Mutational analysis of a minibinder against NAD(P)H-quinone oxidoreductase subunit J

The target was NAD(P)H-quinone oxidoreductase subunit J from Nitrososphaerota.

Target sequence: MEKAIANVNKENHVELKEDSNYPLSSELLSSLANNFGDKVGIVYKKEFRSKIMVKPENLVEVALFLRNHHGFDHAESASGTDYPADNEIELNYHLGSYSNTDYYPYIVILSTRVNRDDPKSNSLINIFPSVEYHERETYEMLGVYFLGHPRNERFILPEDWADIPPLRKDFRIKGR

Starting binder sequence: MSEERKEAEKALEKALELAQKLKEEGYDEETVNRIKSIGFRRALLFLGPDDDDVAEELYRKYIR

Predicted complex (target, then binder):
Amino acid sequence: MEKAIANVNKENHVELKEDSNYPLSSELLSSLANNFGDKVGIVYKKEFRSKIMVKPENLVEVALFLRNHHGFDHAESASGTDYPADNEIELNYHLGSYSNTDYYPYIVILSTRVNRDDPKSNSLINIFPSVEYHERETYEMLGVYFLGHPRNERFILPEDWADIPPLRKDFRIKGR
Amino acid sequence: MSEERKEAEKALEKALELAQKLKEEGYDEETVNRIKSIGFRRALLFLGPDDDDVAEELYRKYIR
Repeated sequence: MEKAIANVNKENHVELKEDSNYPLSSELLSSLANNFGDKVGIVYKKEFRSKIMVKPENLVEVALFLRNHHGFDHAESASGTDYPADNEIELNYHLGSYSNTDYYPYIVILSTRVNRDDPKSNSLINIFPSVEYHERETYEMLGVYFLGHPRNERFILPEDWADIPPLRKDFRIKGR
Repeated sequence: MSEERKEAEKALEKALELAQKLKEEGYDEETVNRIKSIGFRRALLFLGPDDDDVAEELYRKYIR
């Protein structure tokens, strides 16, 4: 579903019977709702995965909560997706656990959206060191600046492409 | 879709082989099951939310 962030509305939050069919997701998402309320939107939930959406200003706080209270101590991947119709870039962190046995088979996807014209997000490198190269790649390919990341610099693209990130869907149109 | 399932199965098979070797080396059941569960999570990276039936099938067949 490529509709706007508004699609992460609260309908999933009110479907109590469906919540009980996915025990791990229900436990995690209830904990997030109790601690963050409307700051955490549920995009979907499944048996072994869920996706949540937060505003950029809440990203670090929610990431720390997931690590410290539920043992999501490893980012398996981090990536970006361009949404030009919404004027946004979506960042997705796939988080797993090596320390919480209940969540060994589980992925939570922590997502946020940043403004496409000034795309900045706080780096999660100090929470999940494994994102170092993932965030560098996202910076190079989509132009998202990660505040606090030590290597916000290009390493793949030629210098004359530096101001037009090639994975943006309007790459050829942004001419002047 | 079938390429994603193939990659997930390949990742899972790799974890199951490691788990079997650990079992043969005398590691306890808890350690063996931990490796299988983490291997399943690695396999999930190749699947999406539309593949939940595949994920549940693989879990039931190989993990539980």

All structures and binding changes described here were predicted by computation, and none was measured.

Introducing p.Phe40Leu into the starting binder, the first template, gave much looser predicted binding. Phe40, in the binder's second helix, had rested against target Phe48 and Pro105, whereas the mutant could not be placed reliably. Leucine is also hydrophobic, so the size and flat face of the ring probably mattered.

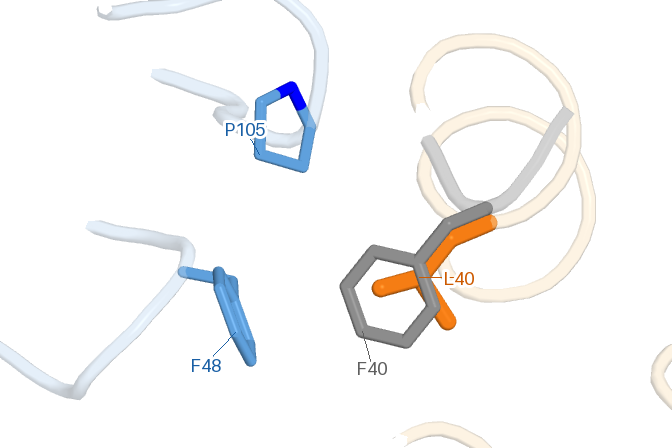
The p.Phe40Leu site beside target Phe48 and Pro105, with the old side chain in gray, the new in orange and target residues in blue. The close-ups each come from a single predicted structure, whose polar contacts are dashed; the text goes by what most predictions agree on, which may be fewer bonds.

For p.Leu47Asp+p.Tyr59Ile, the predicted outcome was far weaker binding, with no dependable pose. Binder Leu47, in a loop, had hydrogen-bonded through its backbone to target Arg49, while Tyr59, in the third helix, had lain against target Phe48 and Pro105. Either the new loop charge or the missing ring could have been responsible.

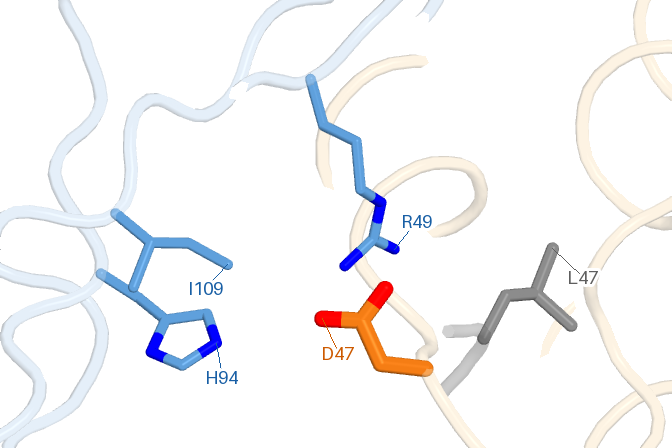
The p.Leu47Asp mutation, laid onto the template's pose, near target Arg49, His94 and Ile109.

With p.Glu56Ile, the modelled complex seemed more tightly bound. Glu56, in the binder's third helix, had held its negative charge close to target Glu47. Isoleucine kept the packing there, presumably without the repulsion, and binder Asp52 gained a hydrogen bond to the backbone of the same glutamate. This mutant became the template.

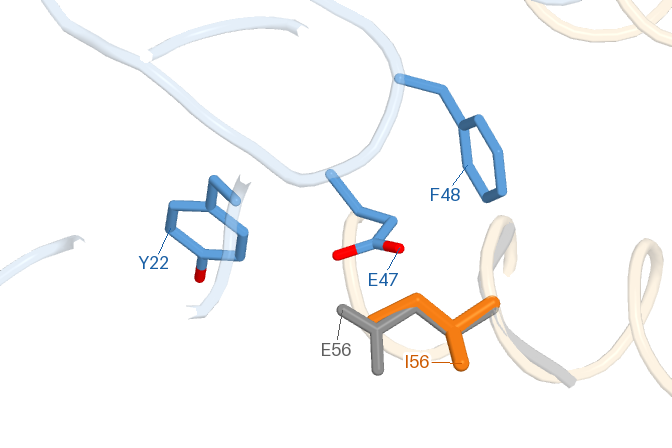
The p.Glu56Ile site with target Tyr22, Glu47 and Phe48.

The p.Arg41Gly+p.Leu45Tyr mutant was predicted to lose much of its affinity and had no credible pose. From the binder's second helix, Arg41 had formed a salt bridge with target Glu76, hydrogen-bonded to the backbone of Ser97 and Tyr104, and packed against Gly96, Ser97, Pro105, Tyr106 and Ile107. Binder Leu45 had met target Glu76, His94 and Ile107. Glycine offers no side chain and tyrosine may have crowded its site, but their effects could not be separated.

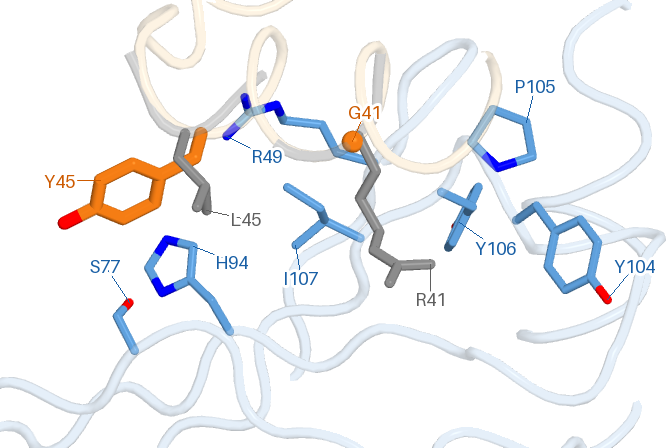
The p.Arg41Gly+p.Leu45Tyr mutations, laid onto the template's pose, with target residues including His94, Tyr104 and Ile107.

Against the template, p.Phe40Ile+p.Pro49Glu lost heavily on predicted affinity, and its placement was uncertain. It removed both the ring facing target Phe48 and Pro105 and the loop proline that lay against target Tyr44. The result agreed with the earlier leucine at binder position 40, although the glutamate may also have contributed.

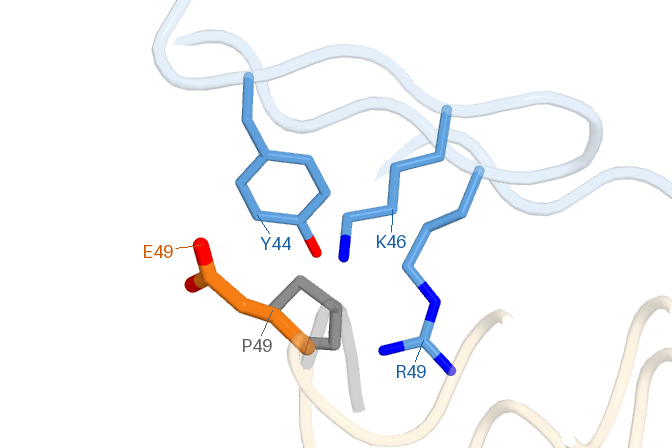
The p.Pro49Glu site with target Tyr44, Lys46 and Arg49.

When p.Arg41Lys was introduced, predicted binding loosened. The binder's lysine still hydrogen-bonded to the backbone of target Ser97 and Tyr104, but it lost the Glu76 salt bridge and packed only on Tyr104. Positive charge alone therefore seemed insufficient, perhaps because arginine's broad guanidinium group can reach more partners at once.

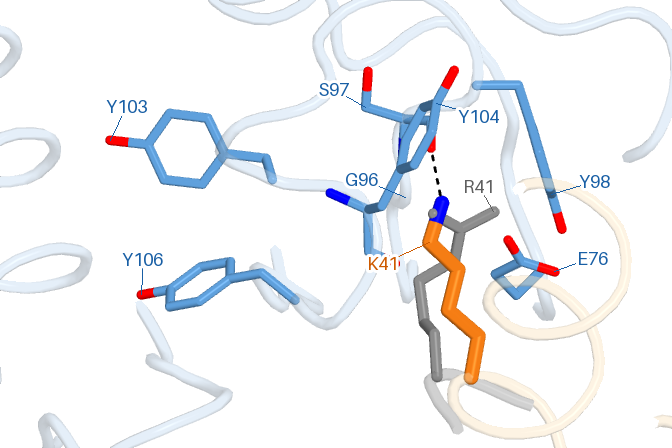
The p.Arg41Lys site with target residues including Glu76, Ser97 and Tyr104.

The prediction for p.Leu44Arg was far looser binding, without a trustworthy pose. Leu44, in the binder's second helix, had nestled against target Phe48 and Ile107 while its backbone hydrogen-bonded to target Arg49. A charged side chain probably suited neither this hydrophobic patch nor the nearby positive charge.

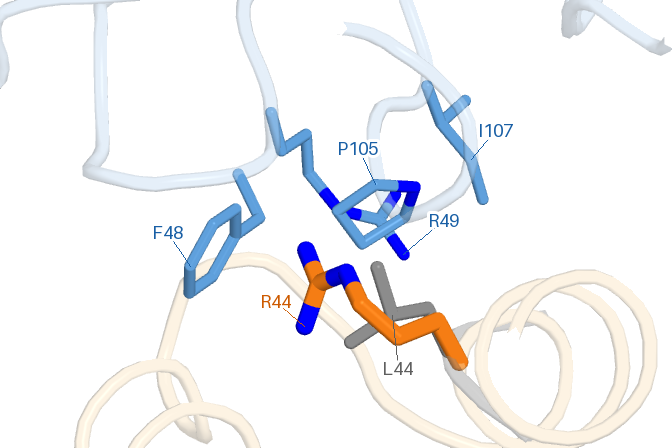
The p.Leu44Arg site with target Phe48, Arg49, Pro105 and Ile107.

With p.Gly48Gln+p.Pro49Trp, the modelled complex appeared much more loosely bound and its arrangement was unresolved. In the binder's loop, Gly48 had only grazed target Arg49, and Pro49 had leaned on target Tyr44. Glycine permits unusual backbone angles and proline restricts them, so either mutation could have reshaped the loop.

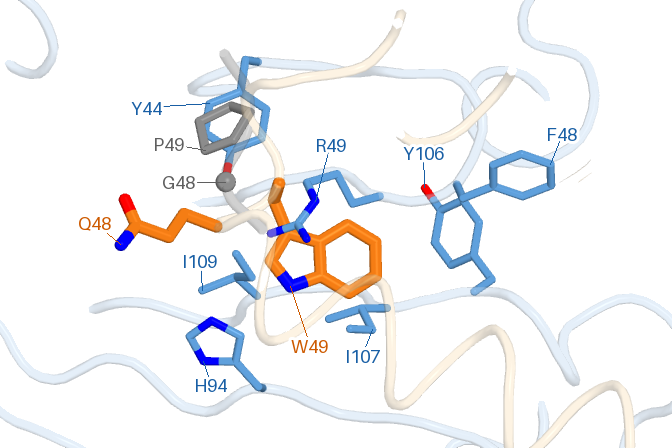
The p.Gly48Gln+p.Pro49Trp mutations, laid onto the template's pose, with target residues including Tyr44, Phe48 and Arg49.

The p.Pro49Phe mutant was expected to suffer a large loss of affinity. The new ring still met target Tyr44, but contacts shifted elsewhere. Binder Leu44 exchanged its backbone hydrogen bond to target Arg49 for packing, binder Gly48 gained a backbone bond to that arginine, and binder Arg34 lost its hydrogen bond to target Tyr104. Proline's value may thus have lain in setting the loop's shape.

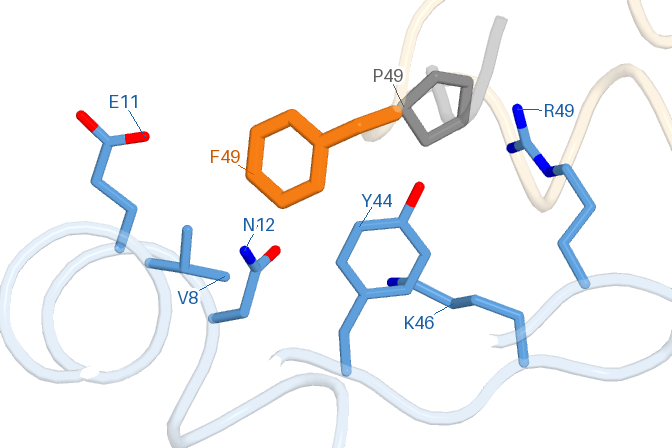
The p.Pro49Phe site with target residues including Tyr44, Lys46 and Arg49.

Compared with the template, p.Leu45Val lost on predicted affinity. Binder Leu45 had packed against target Glu76, His94 and Ile107, whereas valine merely brushed Glu76, Ser77 and Ile107. The shorter side chain apparently left the site underfilled, and its β-branching is also less favorable in a helix.

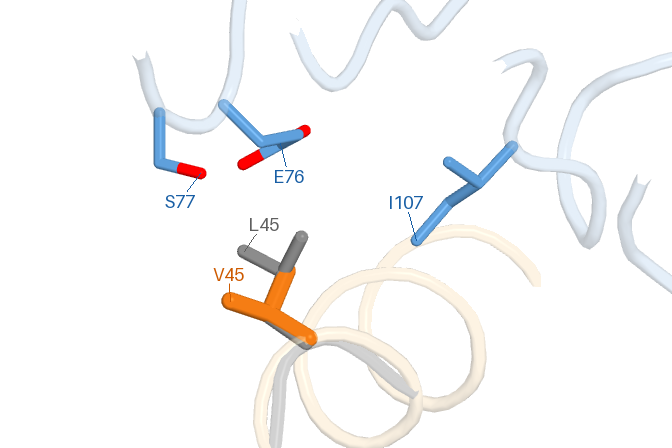
The p.Leu45Val site, with the old binder laid onto the new pose, near target Glu76, Ser77 and Ile107.

Introducing p.Ser37Gln tightened predicted binding. Ser37, in the binder's second helix, had touched target Tyr104 and Pro105. Glutamine packed only on Tyr104, and binder Arg34 lost its hydrogen bond to that tyrosine. The contacts did not explain the gain, though glutamine's greater helix propensity may have helped. The mutation joined p.Glu56Ile in the template.

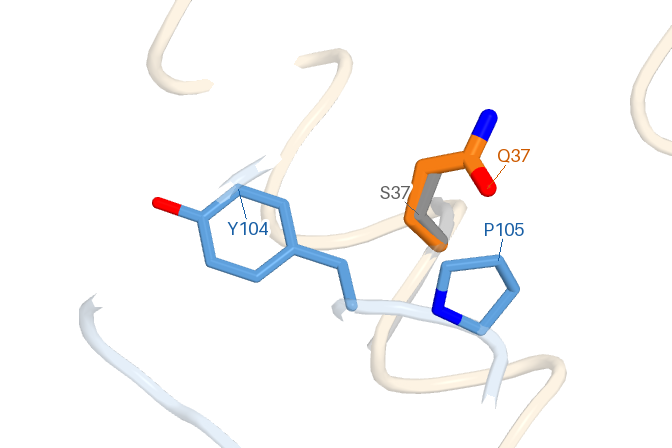
The p.Ser37Gln site with target Tyr104 and Pro105.

For p.Gly48Ser, the computed outcome was weaker binding. Like the glycine, the binder's serine made only glancing contact with target Arg49. With the contacts essentially unchanged, a backbone preference for glycine in this loop was a plausible cause.

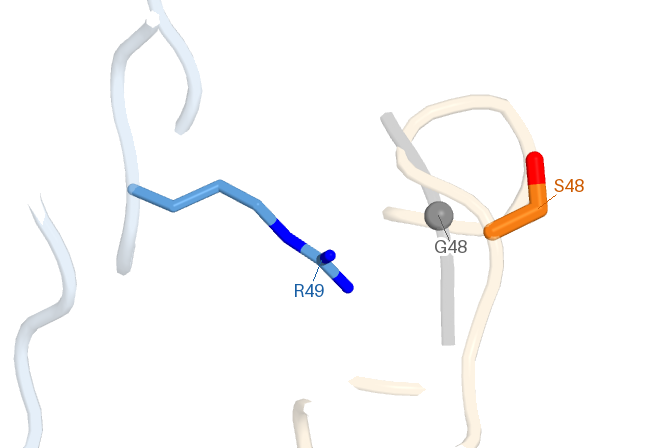
The p.Gly48Ser site with target Arg49.

With p.Lys10Glu+p.Arg34Lys, the predicted complex seemed more tightly bound. Position 10, in the binder's first helix, had no lasting target contact before or after. In the second helix, Lys34 kept the arginine's hydrogen bond to the target Tyr98 backbone and its packing on Tyr104, and added packing on Tyr98, while binder Leu45 lost touch with target His94. The added packing may have helped, but neither mutation was tested alone. Both were carried into the template.

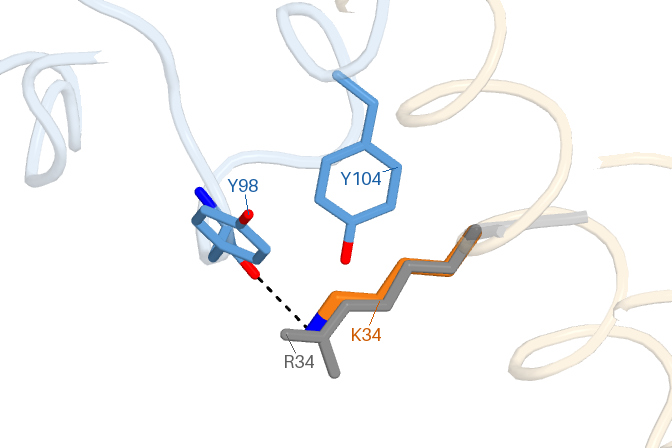
The p.Arg34Lys site with target Tyr98 and Tyr104.

The p.Glu13Arg mutant was predicted to keep about the template's affinity and was not adopted. Neither residue at this position in the binder's first helix engaged the target steadily, which probably explained why a charge reversal was tolerated.

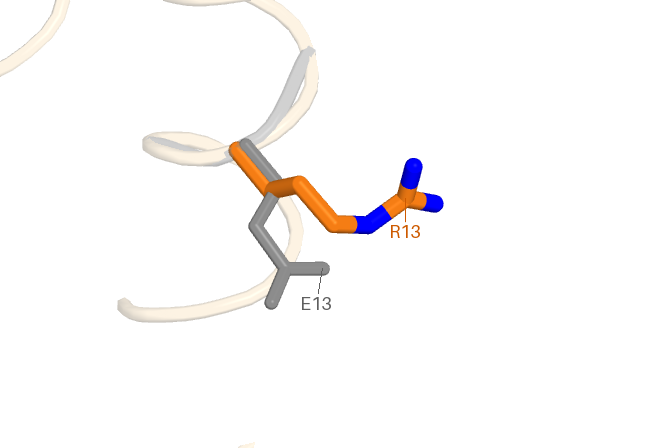
The p.Glu13Arg site, with the old binder laid onto the new pose and no target residue near enough to draw.

Against the template, p.Glu7Met roughly tied on predicted affinity, and the glutamate was retained. This first-helix position of the binder also lay outside the interface, so the hydrophobic methionine found no steady partner on the target.

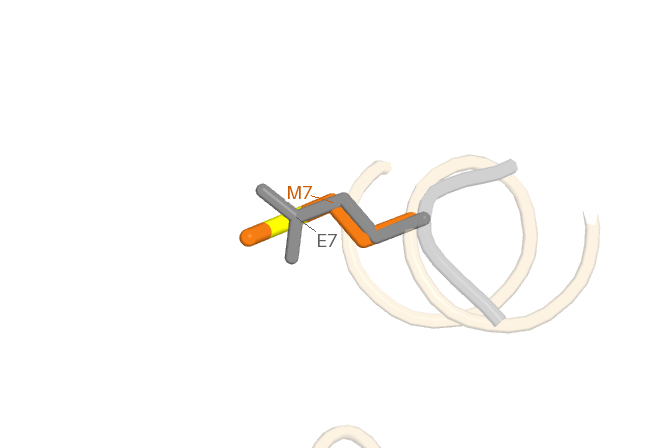
The p.Glu7Met site, with no target residue near enough to draw.

When p.Arg41Lys was introduced into the updated template, predicted binding again loosened. This time the binder's lysine kept the salt bridge to target Glu76, the bond to the Ser97 backbone and much of the packing. However, it lost the bond to the Tyr104 backbone and the packing on Gly96 and Ser97. In both backgrounds, lysine reproduced only part of arginine's network, which likely accounted for the losses.

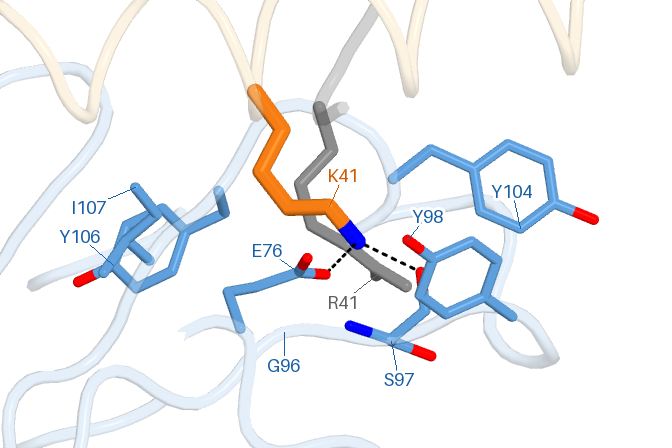
The p.Arg41Lys site with target residues including Glu76, Gly96, Ser97 and Tyr104.

The modelled result for p.Phe40Lys was much weaker binding. The binder's lysine still reached target Pro105 but no longer Phe48. Binder Arg41 lost its packing on target Ser97, and binder Asp52 and Ile56 lost their contacts with target Glu47. New packing of binder Leu44 and Leu45 on target Arg49 and His94, respectively, evidently did not compensate. The ring seemed to help seat the surrounding interface.

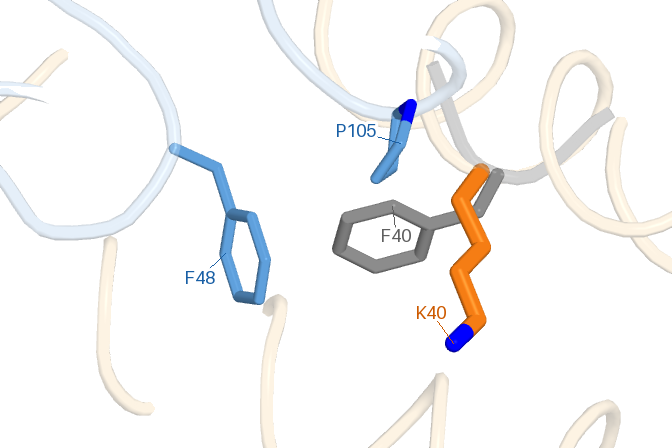
The p.Phe40Lys site with target Phe48 and Pro105.

With p.Phe40Tyr, the predicted complex appeared more loosely bound, although the loss was smaller than with leucine or lysine. The ring preserved packing on target Phe48 and Pro105, and binder Asp52 gained a hydrogen bond to target Tyr22. These contacts gave no reason for the decline, but a polar hydroxyl may have been costly at this hydrophobic site.

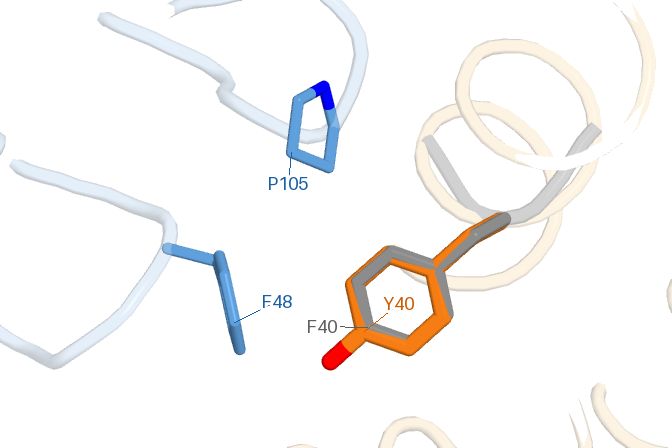
The p.Phe40Tyr site with target Phe48 and Pro105.

The p.Lys6Arg mutant was expected to keep roughly the same affinity, and the template stood. The exchange conserved charge in the binder's first helix, where neither side chain made persistent contact with the target.

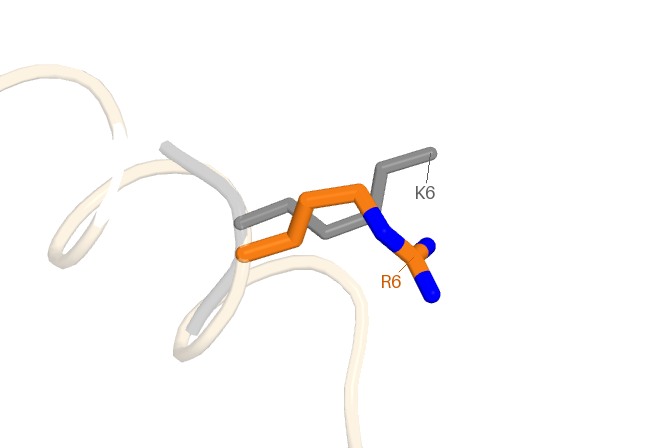
The p.Lys6Arg site, with no target residue near enough to draw.

The best design overall carried p.Lys10Glu+p.Arg34Lys+p.Ser37Gln+p.Glu56Ile. It was predicted to bind far better than the starting binder, with a confidently modelled interface.

Final binder sequence: MSEERKEAEEALEKALELAQKLKEEGYDEETVNKIKQIGFRRALLFLGPDDDDVAIELYRKYIR

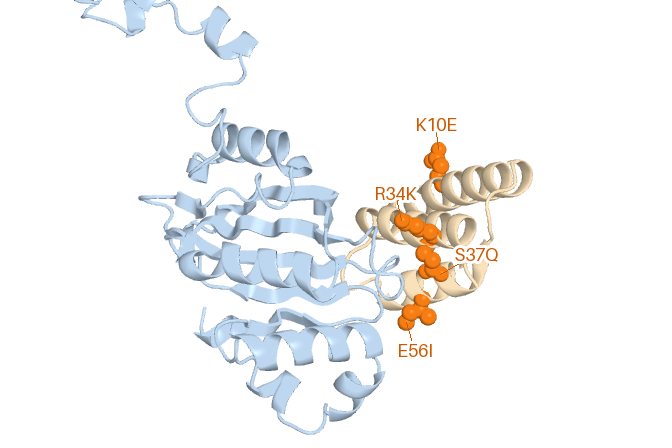
The whole final complex, with the target in pale blue, the binder in pale orange and side chains that differ from the start as orange spheres.

Taken together, the predictions favored an interface carried by the binder's second helix. They called for arginine at position 41 to link target Glu76 with the Ser97 and Tyr104 backbone, phenylalanine at 40 against target Phe48 and Pro105, and leucines at 44 and 45 around target Ile107. Binder Lys34, Gln37 and Ile38 covered the target's Tyr98 and Tyr104 region, although the benefit of Lys34 was not isolated and Ile38 was never varied. In the binder's loop, Gly48 and Pro49 were preferred, probably for their backbone geometry. In its third helix, uncharged Ile56 suited target Glu47, and Tyr59 shared the patch occupied by Phe40.

The predictions disfavored a negative charge at binder position 56, charged residues at 40 or 44, an aliphatic or hydroxyl-bearing replacement for Phe40, a shorter side chain at 45, and even lysine in place of Arg41. Single mutations in the first helix, away from the target, made little predicted difference.